Scientist: The target is an RNA polymerase sigma-70 region 4 domain-containing protein from Actinobacillus.

Target sequence: MAAAIDFIKKNYDLKKSLSQDEKEQLLRRFEISERSLETYISRARKEMRINSTDLGEKIYKLRKSDANVTWEEIARMFERTIDSVKALEKRYKKRLLEESSK

Starting binder sequence: SELEEEVEEEVEEVLSYPGWEKFFNNAVFYLQIDFDLDEMEAKWVAVRLVRELRRKGISGEEALNNEDRIMKEYHAYFTKLIDELDALLDAQ

Backbone model:
């Protein structure tokens, strides 16, 4: 199970639905039922959510540590759009301001 | 919270629309991953996305078939909605 979940996360875009061909390939590769595959996908997505936290803080700290880094470079590094990475940092900076006013 | 309760009511409305459940759930997940939104925030944005697509006459099946394109095209829209959501949260 864990090895199958890691393979799926590495080789498939779980931010969208898998095609029927992709599903059939996974069913054959791991010799599992369709119900088991849906369970594996659900667990893979849960792990992605857990591992995808605090991005705004990471972006903020990166920009503080490297004055020359561009938004394009940050977007590529985090595999997101420029709009996304800017929004993430903006929200984090707002939280920092709220914390400092205590 | 009142906002959280309102979001759950809006989610129930969207899930009642034929053919939209899978697209909606995928959009919530996408927003949690790409925009680091919590579940309530991602749902709030995803509801507004579904309403906008339906206003344009797009079916749930059509949205799902064009899932990747739609989510990417709406990134600027998501940042605008997140700013609006933050204003609502600040007003509580």
């Amino acid at each position: 199970m864990a090895a199958a979940i890691d393979f799926i996360k590495k080789n498939y875009d779980l931010k969208k639905s898998l095609s029927q061909d992709e599903k059939e390939q996974l069913l054959r590769r791991f010799e599992i039922s369709e119900r088991s595959l849906e369970t594996y996908i659900s667990r893979a997505r849960k792990e992605m959510r857990i591992n995808s936290t605090d991005l705004g803080e990471k972006i903020y700290k990166l920009r503080k540590s490297d004055a020359n880094v561009t938004w394009e470079e940050i977007a590529r590094m985090f595999e997101r759009t420029i709009d996304s990475v800017k929004a993430l940092e903006k929200r984090y900076k707002k939280r920092l301001l709220e914390e400092s006013s205590k | 919270s009142e906002l959280e309760e309102e979001v759950e009511e809006e989610v129930e409305e969207v899930l009642s629309y034929p053919g939209w459940e899978k697209f909606f759930n995928n959009a919530v997940f996408y927003l949690q991953i790409d925009f680091d939104l919590d579940e309530m925030e991602a749902k709030w944005v995803a509801v507004r996305l579904v309403r906008e697509l339906r206003r344009k006459g797009i079916s749930g099946e059509e949205a799902l078939n064009n899932e990747d394109r739609i989510m990417k095209e709406y990134h600027a829209y998501f940042t605008k909605l997140i700013d609006e959501l933050d204003a609502l949260l600040d007003a509580q």

Every structure and binding effect we discuss is computed rather than measured.

Do leucine in place of the binder's Glu67 and methionine in place of its Ala76 leave predicted binding intact?

Colleague: No, together they impair it. In the parent sequence, our best so far, both sit on helix 4. Glu67 rests against target Lys16 and hydrogen-bonds to the backbone of target Ser17, while Ala76 only grazes target Asp83. Leucine's side chain cannot make that bond, but the variant has no reliably modelled complex, and neither edit can be blamed alone.

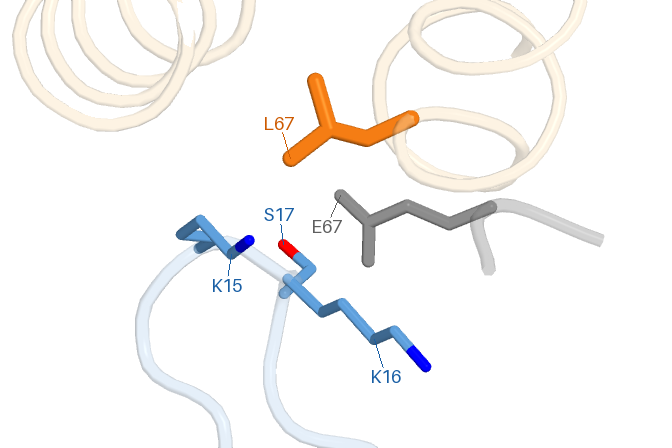
Leucine (orange) in place of Glu67 (gray), with target Lys15, Lys16 and Ser17 (blue). These views use one predicted model apiece and draw its polar contacts as dashes; some don't hold up in repeat predictions, and the text doesn't count them.

Scientist: Consider tyrosine in place of Asp36, in a binder loop. Does it raise, lower or preserve predicted binding?

Colleague: It lowers it. Asp36 touches target Thr53 and Leu88 and hydrogen-bonds to the target backbone at Asp54 and Leu55. Tyrosine may be unable to reproduce those bonds, though its placement is uncertain.

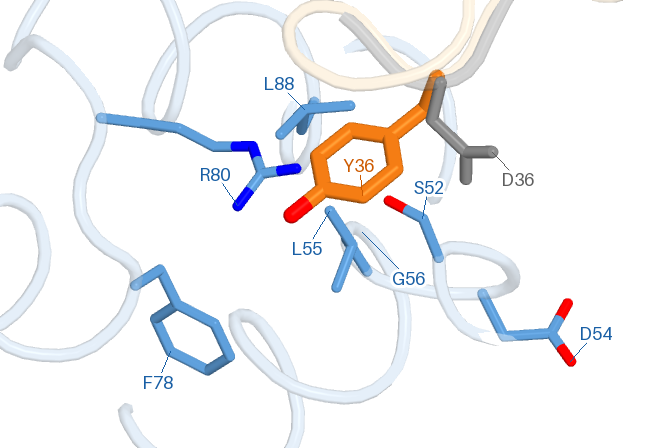
Tyrosine in place of Asp36, overlaid on the parent complex near target Asp54, Leu55 and Leu88.

Scientist: I'm worried alanine in place of Ile33, on helix 2, might wreck binding. Should I be?

Colleague: Yes, binding is predicted to worsen sharply. Ile33 nestles against target Lys15, Met48 and Arg49, and forms a backbone hydrogen bond with target Arg80. Alanine probably leaves the nonpolar parts of those first three side chains uncovered, and no convincing complex emerges.

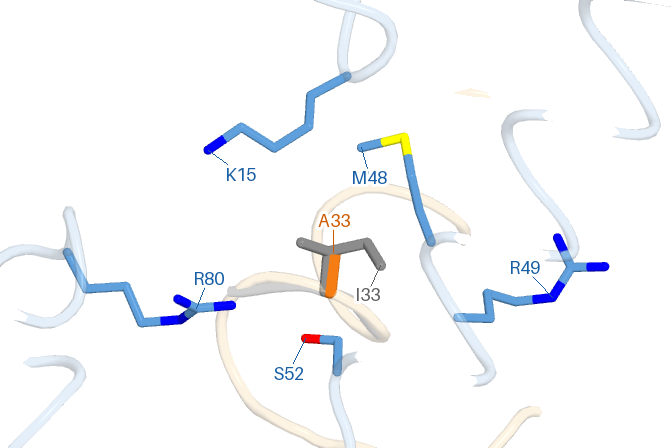
Alanine in place of Ile33, overlaid on the parent complex near target Lys15, Met48 and Arg49.

Scientist: Does isoleucine in place of Glu67 leave binding intact?

Colleague: No, predicted binding falls steeply, and the binder's position becomes uncertain. Isoleucine offers neither a hydrogen bond to target Ser17 nor a negative charge beside target Lys16, and this parent may depend on one or both.

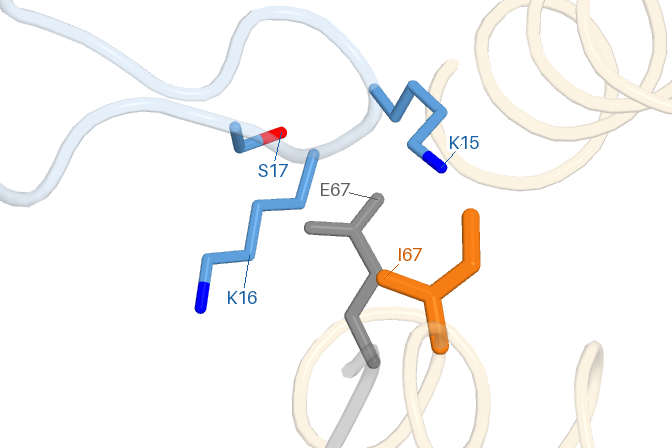
Isoleucine in place of Glu67, with target Lys15, Lys16 and Ser17.

Scientist: Take histidine in place of Phe29 together with glutamine in place of Glu41. Does predicted binding rise, fall or hold?

Colleague: It falls a long way. Phe29, on helix 2, lies against target Lys15, Arg45, Met48 and Arg49, while Glu41, on helix 3, forms a salt bridge with target Arg91. The new contacts are uncertain, and either the more polar ring or the lost charge could be responsible.

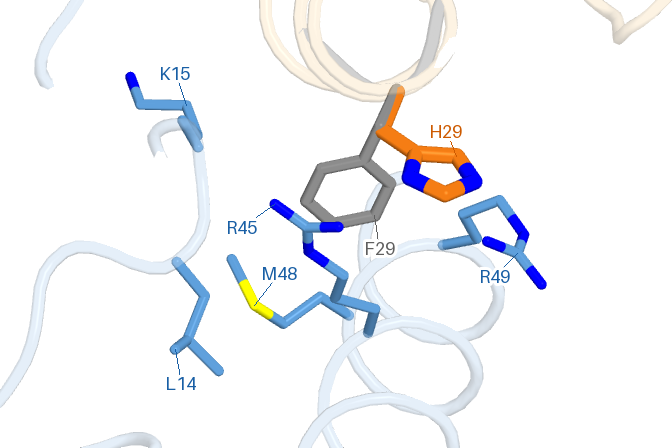
Histidine in place of Phe29, overlaid on the parent complex near target Lys15, Arg45, Met48 and Arg49.

Scientist: Should I worry about serine in place of Asp34?

Colleague: Yes, binding is expected to be far weaker, with no dependable bound arrangement. Asp34, on helix 2, makes a salt bridge with target Lys15 and backbone hydrogen bonds with target Arg80 and Ser84. Serine is shorter and neutral, so the missing charge pair is a likely cause.

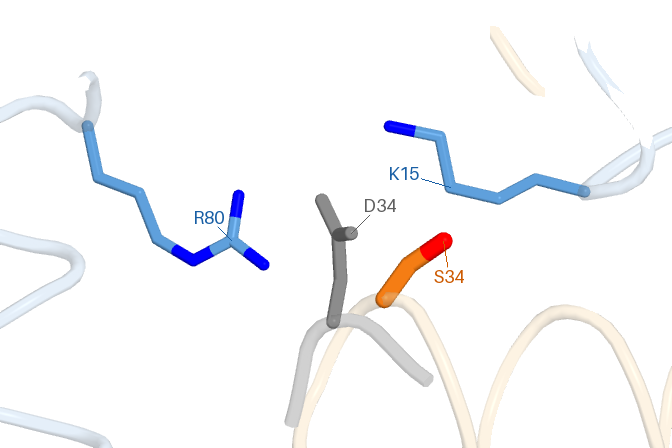
Serine in place of Asp34, with target Lys15 and Arg80.

Scientist: Is binding intact with glutamate in place of Asn26 and arginine in place of Asp36?

Colleague: No, it is predicted to weaken. Asn26, on helix 2, hydrogen-bonds to target Ser17 and Arg45. Glutamate may be too long there, and arginine may be a poor substitute for the aspartate bonded to the target backbone. The modelled complex is too uncertain to separate these possibilities.

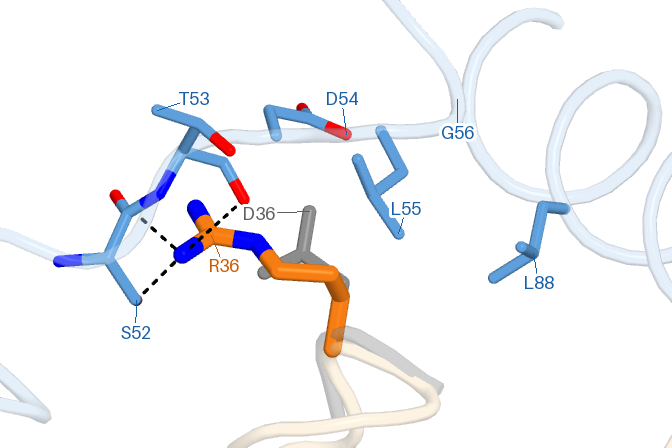
Arginine in place of Asp36, with target Thr53, Asp54 and Leu55.

Scientist: Consider leucine in place of Phe29. Does it raise, lower or preserve predicted binding?

Colleague: It lowers it greatly, leaving no trustworthy placement. Leucine is still hydrophobic, so this suggests that the target surface around Met48 and Arg45 needs the breadth of a phenyl ring. That would fit the histidine variant too.

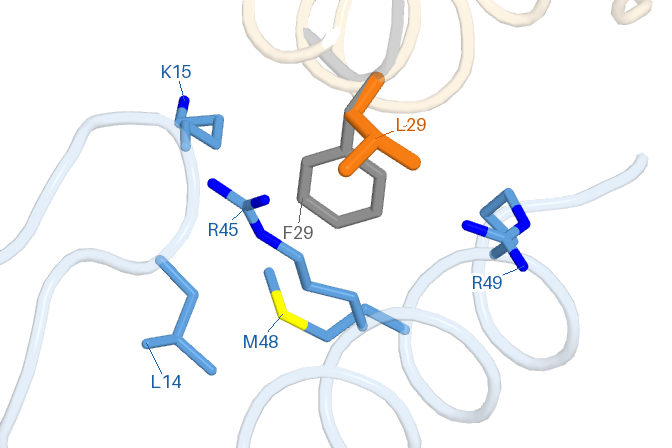
Leucine in place of Phe29, overlaid on the parent complex near target Lys15, Arg45, Met48 and Arg49.

Scientist: I'm worried about phenylalanine in place of Asp86. Should I be?

Colleague: Yes, predicted binding is much worse. Asp86, on helix 4, forms a salt bridge with target Arg91. Where the ring would settle is unclear, but it cannot supply that negative charge, which probably explains the drop.

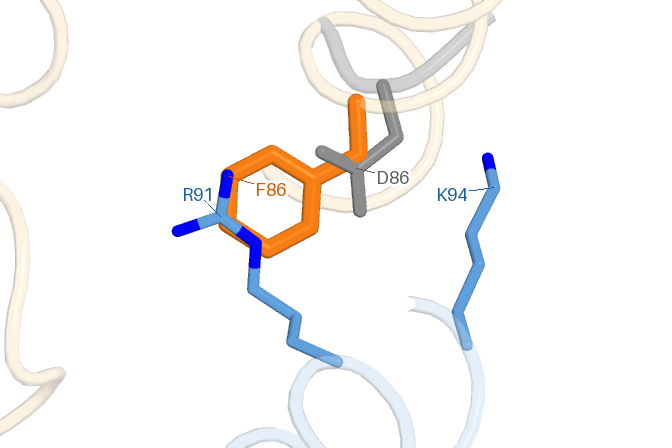
Phenylalanine in place of Asp86, overlaid on the parent complex near target Arg91 and Lys94.

Scientist: Does tryptophan in place of Lys22 leave predicted binding intact?

Colleague: Yes, essentially untouched. Lys22, on helix 2, sits near another positive charge, target Lys23. Tryptophan removes that possible repulsion but finds no lasting contact of its own. The parent sequence keeps its lysine.

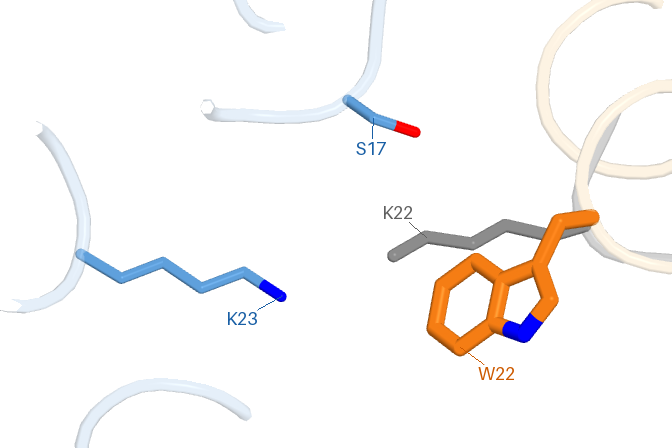
Tryptophan in place of Lys22, with target Ser17 and Lys23.

Scientist: With arginine in place of Thr79, does predicted binding rise, fall or hold?

Colleague: It holds about level, so the edit is not kept. Thr79, on helix 4, leans on target Asp83, whereas arginine only brushes target Asp83, Ser84 and Ala87. Binder Asp36 gains contacts while binder Phe35 and His75 lose some, so the changes may cancel.

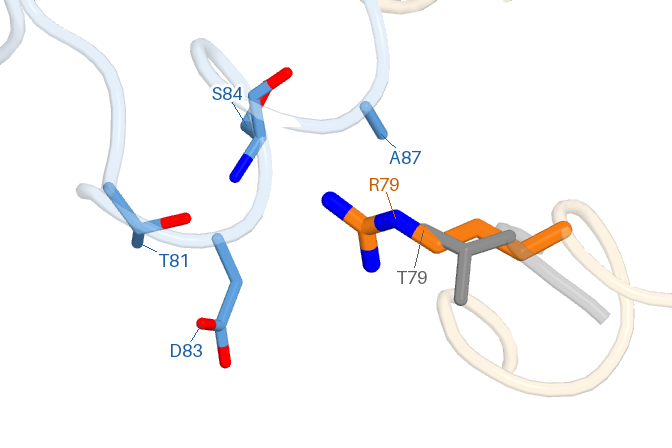
Arginine in place of Thr79, with target Asp83, Ser84 and Ala87.

Scientist: Might aspartate in place of Asn26 wreck binding?

Colleague: No, it is predicted to enhance it greatly, and Asp26 joins the parent sequence. Where asparagine bonds to target Ser17 and Arg45, aspartate fits against target Lys16 and Ser17 and hydrogen-bonds to both the side chain and backbone of that serine. Binder Glu67 gives up its own bond to that backbone. A short acidic side chain seems well suited to this lysine-rich target loop.

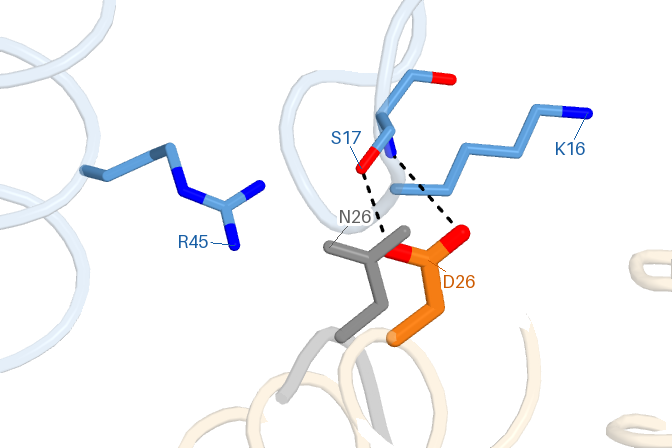
Aspartate in place of Asn26, with target Lys16, Ser17 and Arg45.

Scientist: On this new parent, does leucine in place of Glu67 leave binding intact?

Colleague: Yes, predicted binding is about the same, and Glu67 stays. Both side chains simply rest against target Lys16. With binder Asp26 holding target Ser17, the glutamate may matter less than in the earlier variants, so an edit's cost can depend on its surroundings.

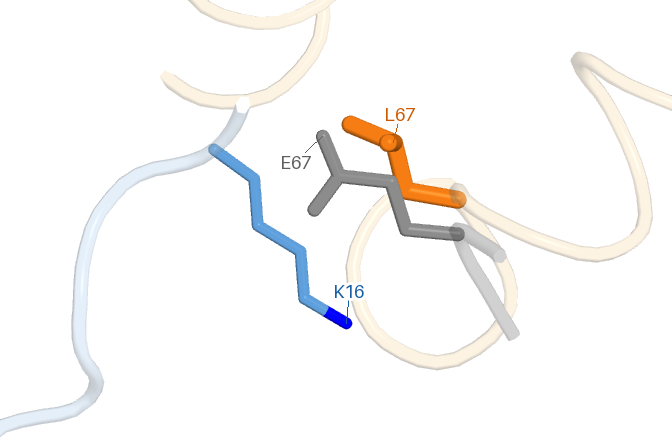
Leucine in place of Glu67, with target Lys16.

Scientist: Consider serine in place of His75, on helix 4. Does it raise, lower or preserve predicted binding?

Colleague: It raises it, and Ser75 is carried forward. Like histidine, serine hydrogen-bonds to target Thr81 and touches both it and target Asp83, so the local contacts don't explain the gain. The smaller residue may let the binder settle differently, since its Asp34 now presses against target Arg80 and its Leu37 against target Arg91.

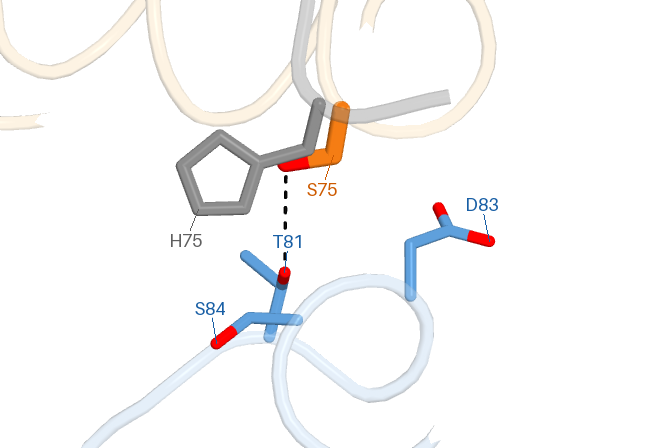
Serine in place of His75, with target Thr81, Asp83 and Ser84.

Scientist: Should isoleucine in place of Asp34 worry me?

Colleague: Yes, binding is predicted to suffer badly. In this parent, Asp34 forms salt bridges with target Lys15 and Arg80. Isoleucine touches both and keeps the backbone bond with target Ser84, but pairs with neither charge. Together with the serine result at this position, that points to the negative charge as what matters.

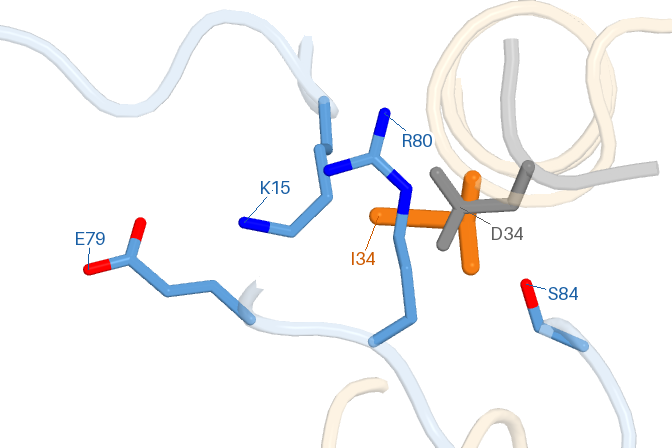
Isoleucine in place of Asp34, with target Lys15, Arg80 and Ser84.

Scientist: Do tryptophan in place of Asp36 and leucine in place of Ala76 leave predicted binding intact?

Colleague: Yes, and they improve it, so both enter the parent sequence. Before the edit, Asp36 has a salt bridge with target Arg49 and a backbone bond with target Arg91. Tryptophan instead lies against target Thr53 and Asp54, hydrogen-bonding to target Ser52 and the backbone of Thr53. Leu76 keeps alanine's backbone bond with target Asp83 and adds packing there. Either larger side chain could account for the gain.

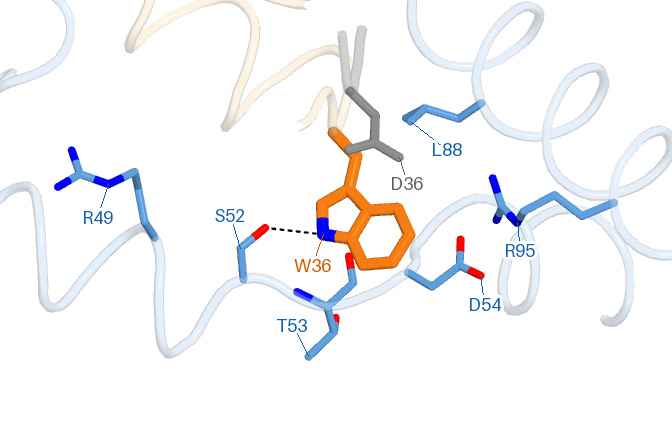
Tryptophan in place of Asp36, with target Arg49, Ser52, Thr53 and Asp54.

Scientist: Take asparagine in place of Lys22. Does it raise, lower or preserve predicted binding?

Colleague: It preserves it, and the parent sequence stands. Asparagine removes the positive charge near target Lys23 but only skims target Ser17. As with tryptophan here, relieving that repulsion seems to count for little.

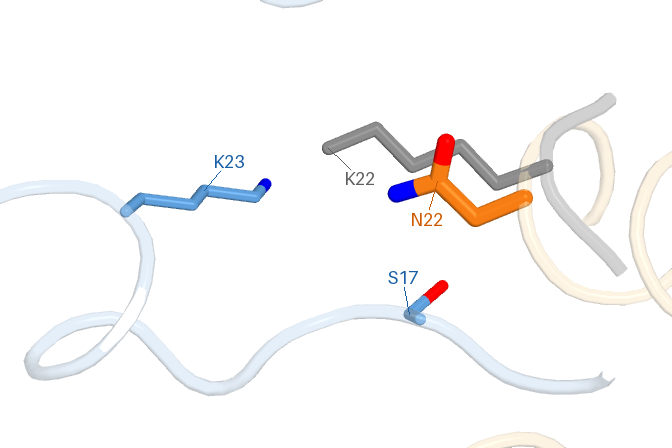
Asparagine in place of Lys22, with target Ser17 and Lys23.

Scientist: Which design is best overall?

Colleague: The one carrying Asp26, Trp36, Ser75 and Leu76. It is predicted to bind far better than the start, with a confidently modelled interface.

Its sequence: SELEEEVEEEVEEVLSYPGWEKFFNDAVFYLQIDFWLDEMEAKWVAVRLVRELRRKGISGEEALNNEDRIMKEYSLYFTKLIDELDALLDAQ

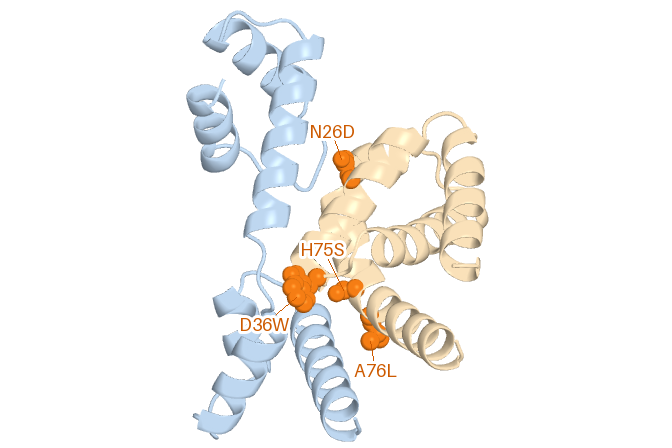
The final complex, with the target pale blue, the binder pale orange and side chains that differ from the start as orange spheres.

Scientist: So what does this target want from a binder?

Colleague: The predictions favor a hydrophobic patch flanked by acidic side chains. On the binder's helix 2, that means a broad nonpolar ring at Phe29 and bulk at Ile33, covering target Lys15, Met48 and Arg49. Around them, Asp26 holds target Ser17, Asp34 pairs with target Lys15 and Arg80, and Asp86 pairs with target Arg91.

They also favor a small polar residue at binder position 75, and Trp36 together with Leu76, although tyrosine's result at 36 warns against assuming any aromatic will do. Position 22 appears tolerant, while Glu67 accepts leucine once Asp26 is present. Avoid shrinking Phe29 or Ile33, or removing the charge from Asp34 or Asp86, since each brings a large predicted loss of binding.